# Substitutions in a minibinder against UPF0122 protein DBX62_10290

The target is the UPF0122 protein DBX62_10290 from Clostridia.

Target sequence: MDKRLRLGLLLDWYGALLTDRQRATLEQSLNEDCSLAEIAEREGVSRQAVRDAILRGEDQLEQYEAKLGFLARDMALIASINEMRKNSADEDMQKGLDALIERIEGNNGI

Starting binder sequence: SSIFDKLIELAESLLGGEVEENISEVIDKKAEKILKEAKEKAKSGEDVSDLLKQYENYKKTYELVKERYEFISKFLENLKKAKQ

A model of the two together, with the target as the first chain:
């Protein structure tokens, strides 16, 4: 999995556990593709301070994942459901599993 | 055991055992430390609104994880029953 994509998903799962400032800095870096200079100007701090905050925030996200494993376990479950869906010949089963996948992959994540 | 049983067991394993211990060790302990800090700062008259928001977010994280996997488990049970 691409590192930037992975960190974006970790932010989706654990962002509520960060301070509002930490979350906003990471969202600008990961989701809005803002440069260090752009973030530094918006936050009124040095570029080095932004770089350090991003690295610390990304490390915090990885530490939460290392201890809690919510992303890895959710991805494994969804993969297993998708495999069952692909291997089923029953059209009603396929529709039911498609509905489940849509519900859990939509805006109904954590 | 059926494929449904294996998927239901997988979804339910995300609700207890190791997951519950990890939630208690990481989330609940951290939430209680935040609450204690907020109580101490409130005694000194400091603004604690950010700490209380953070505490609520920690408590909600466990509820949301439980709700997600309870929903998935129940959905799979209903699909299994419809196939019988």
């Amino acid at each position: 999995m691409d590192k930037r994509l992975r960190l974006g998903l970790l932010l989706d799962w654990y962002g509520a556990l960060l301070t509002d400032r930490q979350r906003a800095t990471l969202e600008q870096s990961l989701n809005e593709d803002c440069s260090l200079a752009e973030i530094a100007e918006r936050e009124g701090v040095s570029r080095q301070a932004v770089r350090d905050a991003i690295l610390r925030g990304e490390d915090q996200l990885e530490q939460y994942e290392a201890k809690l494993g919510f992303l890895a376990r959710d991805m494994a479950l969804i993969a297993s459901i998708n495999e069952m869906r692909k291997n089923s010949a029953d059209e009603d089963m396929q529709k039911g599993l498609d509905a489940l996948i849509e519900r859990i992959e939509g805006n109904n994540g954590i | 055991s059926s494929i449904f049983d294996k998927l239901i067991e997988l979804a339910e394993s995300l609700l207890g055992g190791e997951v519950e211990e990890n939630i208690s060790e990481v989330i609940d302990k951290k939430a209680e430390k935040i609450l204690k800090e907020a109580k101490e700062k409130a005694k000194s008259g400091e603004d604690v609104s950010d700490l209380l928001k953070q505490y609520e977010n920690y408590k909600k994280t466990y509820e949301l994880v439980k709700e997600r996997y309870e929903f998935i488990s129940k959905f799979l049970e209903n699909l299994k029953k419809a196939k019988q």

All structures and binding effects described here come from computational prediction, not from measurement.

## 1. p.Ile72Met and p.Leu79Val

With p.Ile72Met and p.Leu79Val, both in binder helix 3, predicted affinity falls sharply. In the starting design, Ile72 rests against target Leu77 and Ile104, and Leu79 against target Gly96 and Leu97. The variant cannot be placed reliably, so either hydrophobic site could be responsible. The starting sequence remains the working design.

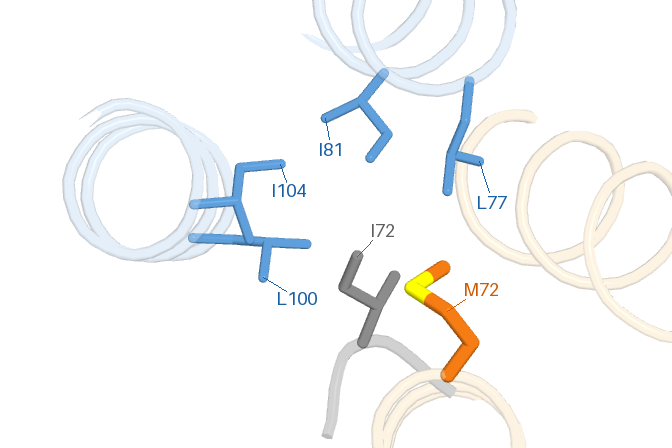
p.Ile72Met overlaid on the earlier pose near Leu77 and Ile104, with the old side chain gray, the new one orange and target residues blue. In every panel, a dashed line is a polar contact in that particular model; only those that persist from model to model count as bonds in the text.

## 2. p.Ile3Val, p.Gly17Gln and p.Val65Gly

The combination of p.Ile3Val, p.Gly17Gln and p.Val65Gly is predicted to bind far more weakly and is set aside. Binder Ile3 originally meets target Met84, Gly17 has no stable partner, and Val65 covers target Phe70 and Ile110. No dependable complex emerges. Glycine at 65 removes a hydrophobic side chain and may loosen helix 3, although its effect is not isolated.

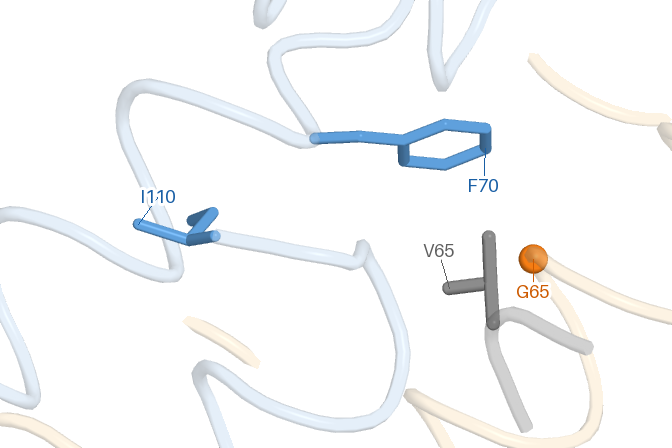
p.Val65Gly beside target Phe70 and Ile110.

## 3. p.Glu18Gly

On its own, p.Glu18Gly in helix 2 is predicted to diminish binding, so Glu18 stays. The glutamate makes no lasting target contact and the variant's placement is uncertain, leaving the loss unexplained by contacts. Glycine may destabilize the helix.

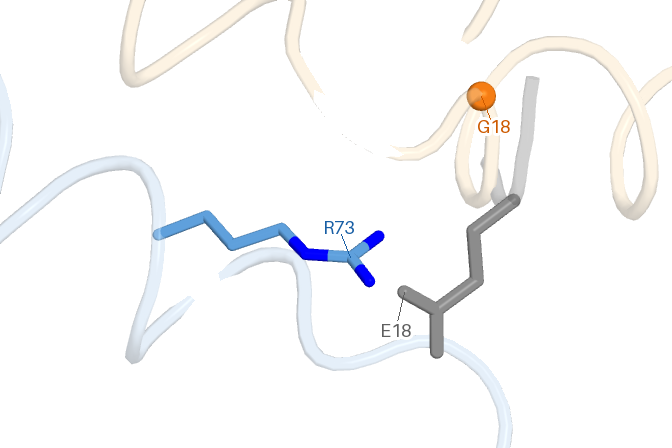
p.Glu18Gly overlaid on the earlier pose near target Arg73.

## 4. p.Val19Met

Predicted affinity is essentially unchanged by p.Val19Met in helix 2. Valine only grazes target Arg73, whereas the longer methionine lies against both Arg73 and Phe70. The added contact brings no evident benefit, and the working design keeps valine.

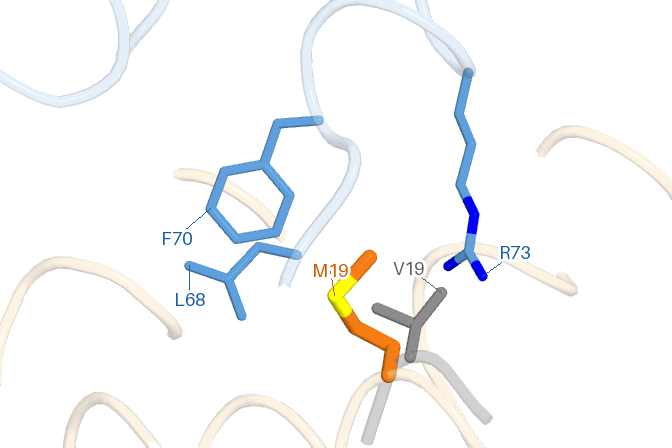
p.Val19Met among target Leu68, Phe70 and Arg73.

## 5. p.Lys6Arg, p.Lys30Leu and p.Thr61Val

Together, p.Lys6Arg, p.Lys30Leu and p.Thr61Val are predicted to diminish binding greatly, and none is retained. Beforehand, binder Lys6 has no regular partner, Lys30 brushes target Tyr64, and Thr61 contacts target Ile110. Two polar side chains become hydrophobic, but without a credible model of the complex the cause is unresolved.

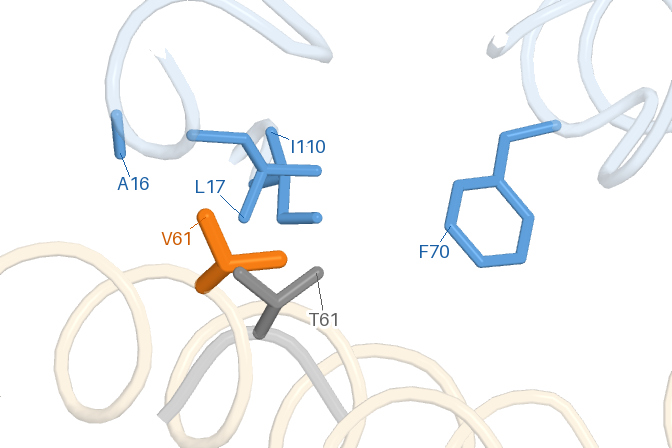
p.Thr61Val overlaid on the earlier pose near target Ala16, Leu17, Phe70 and Ile110.

## 6. p.Ile3Val, p.Val19Met and p.Leu64Arg

The variant carrying p.Ile3Val, p.Val19Met and p.Leu64Arg is predicted to bind more tightly and becomes the working design. Val3 keeps the contact with target Met84, Met19 leans on target Arg73, and Arg64 touches target Ile110 as leucine did. Binder Val65 loses Ile110. These modest changes do not explain the gain. Since p.Val19Met alone was neutral, the other substitutions, or the combination, probably matter more.

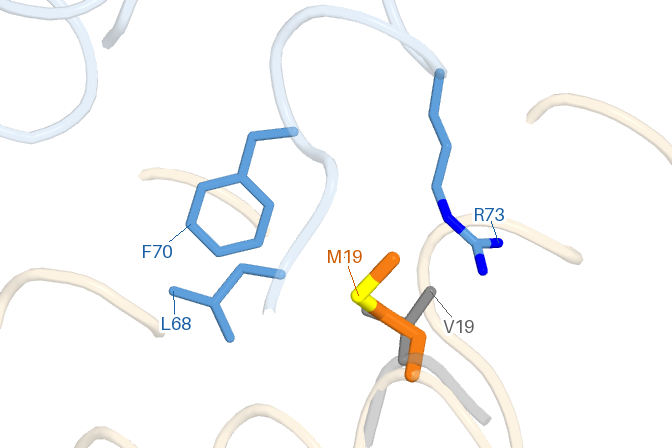
p.Val19Met with target Leu68, Phe70 and Arg73.

## 7. p.Leu7Lys, p.Phe71Leu and p.Lys83Arg

Predicted affinity falls steeply with p.Leu7Lys, p.Phe71Leu and p.Lys83Arg, which are discarded. In helix 1, Lys7 trades leucine's contacts with target Ser80, Ile81 and Met84 for a salt bridge to Glu83. In helix 3, Leu71 adds target Leu100 to the existing Arg103 contact, while Arg83 loses target Met93.

The binder shifts. Its Arg64 reaches target Asp12 and Trp13, but Val3, Phe4 and Leu10 lose their respective contacts with target Met84, Met93 and Leu77. A charge on the hydrophobic face of helix 1 may be disruptive, though any of the three substitutions could contribute.

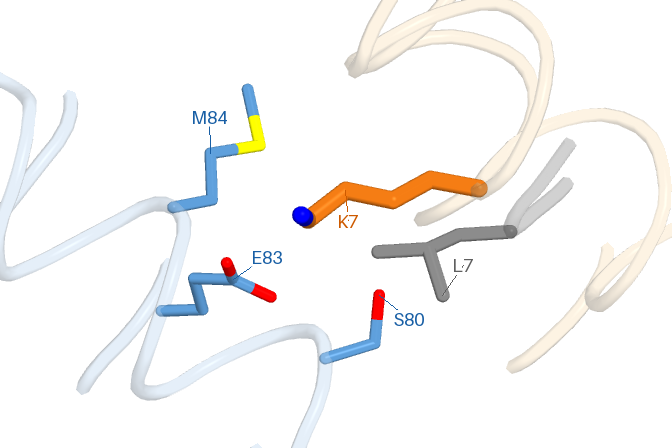
p.Leu7Lys near target Ser80, Glu83 and Met84, with the old binder overlaid on the new pose.

## 8. p.Gln54Thr and p.Ile72Leu

Pairing p.Gln54Thr with p.Ile72Leu in helix 3 gives a variant predicted to bind much more weakly, and it is dropped. Binder Gln54 only skims target Leu17, Leu18 and Thr19, whereas Ile72 sits against target Leu77 and Ile104. The new complex is too uncertain to interpret. As in variant 1, replacing Ile72 accompanies a large loss, which suggests sensitivity to shape without proving it.

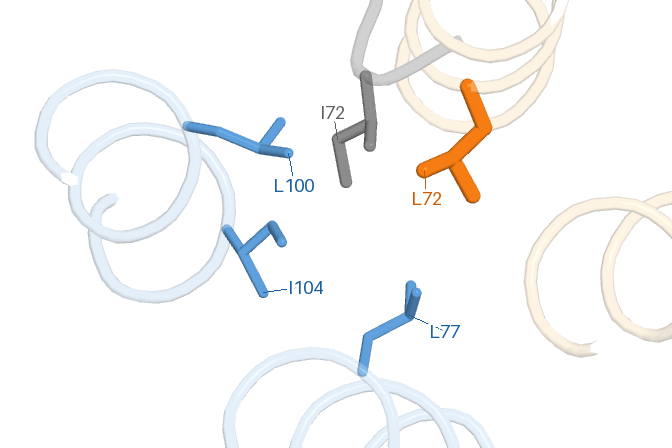
p.Ile72Leu beside target Leu77, Leu100 and Ile104.

## 9. p.Leu7Ala

The single substitution p.Leu7Ala is predicted to boost binding and enters the working design. Leucine presses against target Ser80, Ile81 and Met84, while alanine only just reaches Ser80 and Met84. Binder Val3 gains target Glu83, Ile27 gains Phe70, and Leu10 moves from Leu77 to Ala76. Binder Phe4 and Arg68 lose target Met93 and Trp13, respectively. A small, helix-favoring side chain may let helix 1 settle better than a long leucine or lysine allows.

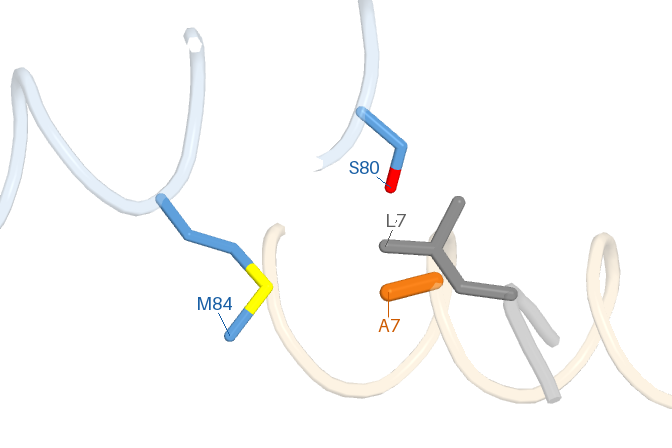
p.Leu7Ala near target Ser80 and Met84, with the old binder overlaid on the new pose.

## 10. p.Arg64Ala

With p.Arg64Ala in helix 3, the binder is predicted to bind more weakly, so arginine is kept. In the current working design, Arg64 forms a salt bridge and a backbone hydrogen bond with target Asp12 and lies against Trp13 and Ile110. Alanine keeps only Ile110, and the binder repositions, with Asn22 losing its hydrogen bond to the target Lys67 backbone. Arginine probably provides a polar anchor that neither alanine nor the original leucine can offer.

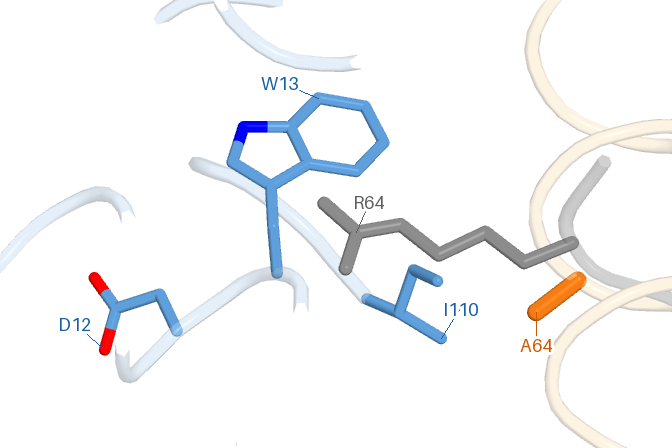
p.Arg64Ala with target Asp12, Trp13 and Ile110.

## 11. p.Ile72Phe

Introducing p.Ile72Phe makes predicted affinity fall markedly, and Ile72 is retained. Isoleucine now contacts target Leu77, whereas phenylalanine also reaches Leu100 and Ile104. However, binder Arg64 loses its salt bridge to target Asp12, Ile27 loses Phe70, and Phe71 loses Ile104. The ring may crowd the interface. Taken with the methionine and leucine variants, this suggests that the site suits isoleucine's compact, β-branched shape.

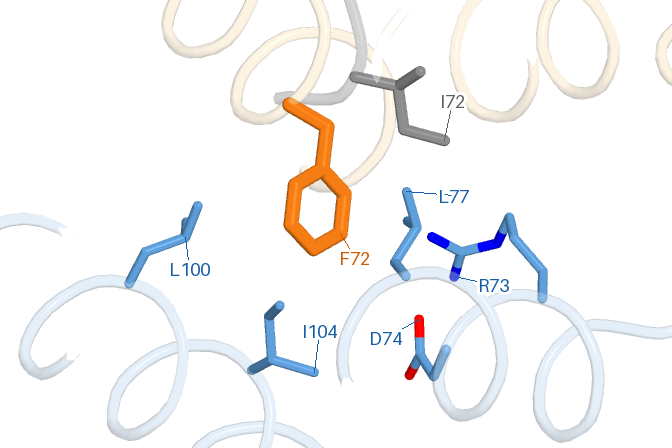
p.Ile72Phe among target Leu77, Leu100 and Ile104.

## 12. p.Arg68Asn

The helix 3 substitution p.Arg68Asn is predicted to diminish binding severely and is not adopted. Arg68 forms a salt bridge with target Asp74, lies along Ile104 and hydrogen-bonds to its backbone. Asparagine instead touches target Trp13 and hydrogen-bonds to Arg73, while the bridge from binder Arg64 to target Asp12 also disappears. The site appears to need arginine's reach and positive charge.

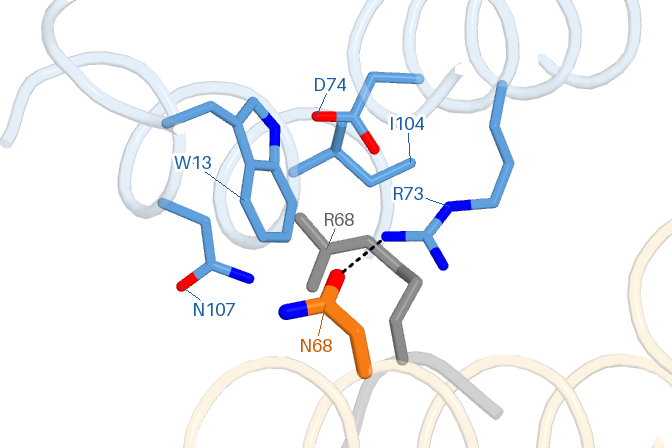
p.Arg68Asn near target Trp13, Arg73, Asp74 and Ile104.

## 13. p.Asn57Tyr

A variant with p.Asn57Tyr in helix 3 is predicted to bind far more weakly, leaving the working design unchanged. Asn57 touches target Ala16 and hydrogen-bonds to its backbone. Tyrosine contacts Ala16 and Leu17 and bonds to the Trp13 backbone instead. Binder Thr61 loses target Leu17, Ile27 loses Phe70, and Arg64 loses its Asp12 salt bridge. The longer side chain seems to make its contacts at the expense of others.

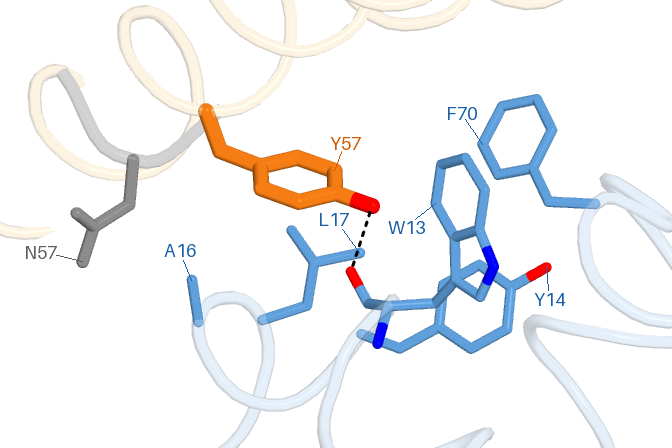
p.Asn57Tyr beside target Trp13, Ala16 and Leu17.

## 14. p.Phe4Leu and p.Asn57Gln

Predicted affinity falls when p.Phe4Leu is combined with p.Asn57Gln, and neither is carried forward. Leu4 retains only a faint version of phenylalanine's contact with target Met84. Gln57 hardly reaches target Ala16 and lacks the backbone hydrogen bond. In helix 2, Met19, Asn22 and Val26 lose target Arg73, Lys67 and Tyr64, respectively. The result fits a preference for a short amide at 57, but the lost aromatic ring could also account for it.

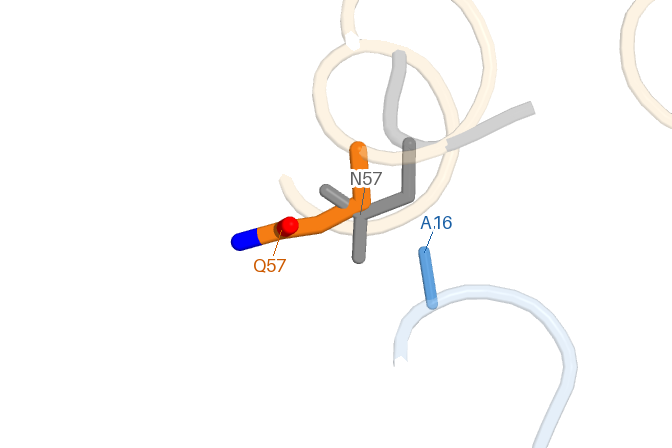
p.Asn57Gln next to target Ala16.

## 15. p.Lys6Arg and p.Tyr69Gln

In combination, p.Lys6Arg and p.Tyr69Gln are predicted to boost binding, and both join the working design. Neither outgoing residue has a persistent target contact at this stage. Arg6 in helix 1 forms a salt bridge with target Glu83, and Gln69 in helix 3 hydrogen-bonds to target Arg73. Binder Arg68 regains target Trp13, while Met19 loses Arg73 and Phe75 loses Met84. Either new polar pairing could underlie the gain. Arg6 also appeared in variant 5, so the loss there more likely involves its companions.

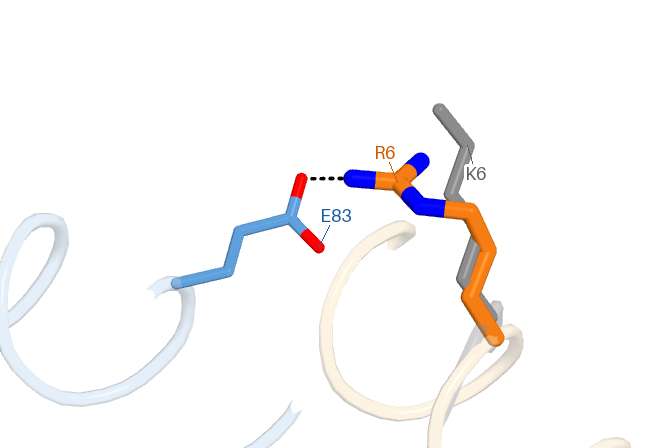
p.Lys6Arg beside target Glu83.

## 16. p.Leu10Val, p.Lys30Leu and p.Arg68Gly

With p.Leu10Val, p.Lys30Leu and p.Arg68Gly, predicted affinity falls drastically, and the variant is rejected. Binder Leu10 had covered target Ala76 and Leu77, while Lys30 had no consistent partner. Arg68 had bonded to target Asp74 and the Ile104 backbone and lain against Trp13 and the like-charged Arg73. No trustworthy arrangement is found for the variant. Given variant 12, removing Arg68 is a likely contributor, though not necessarily the only one.

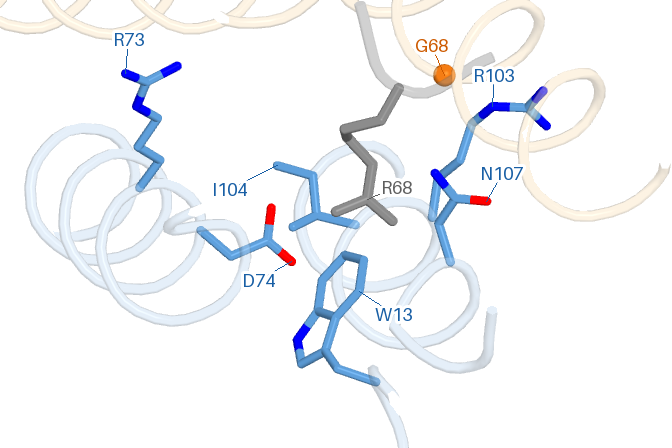
p.Arg68Gly among target Trp13, Arg73, Asp74 and Ile104.

## The final design and the target's preferences

Variant 15 is the best design, carrying p.Ile3Val, p.Lys6Arg, p.Leu7Ala, p.Val19Met, p.Leu64Arg and p.Tyr69Gln. Its interface is modelled with confidence, and it is predicted to bind far more tightly than the starting design.

Final binder sequence: SSVFDRAIELAESLLGGEMEENISEVIDKKAEKILKEAKEKAKSGEDVSDLLKQYENYKKTYERVKERQEFISKFLENLKKAKQ

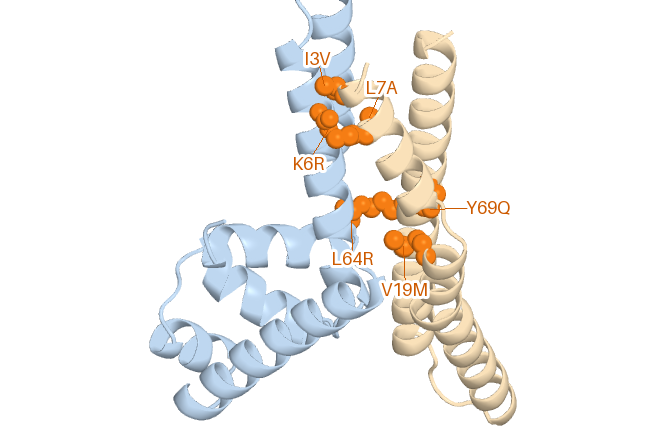
The final complex, with the target pale blue, the binder pale orange and side chains that differ from the start as orange spheres.

The predictions favor a closely fitted hydrophobic face supported by polar anchors. Binder Val3, Phe4 and Leu79 cover target Met84, while Leu10, Leu14, Ile72 and Phe75 surround target Leu77. Binder Ile23, Val26, Ile27 and Val65 cover the patch around target Leu68 and Phe70, and Phe71 meets target Leu100 and Ile104. Many of these positions were never varied alone.

Single substitutions give the firmest guidance: arginine at 68 for target Asp74 and the Ile104 backbone, arginine at 64 for target Asp12, isoleucine at 72, asparagine at 57 beside target Ala16, and a small alanine at 7. Arg6 and Gln69, facing target Glu83 and Arg73, are supported as a pair.

The predictions disfavor aromatic bulk at 57 or 72, short replacements for Arg64 or Arg68, and glycine at helical position 18. Extra contacts made by one side chain appear worthwhile only when the rest of the interface still fits.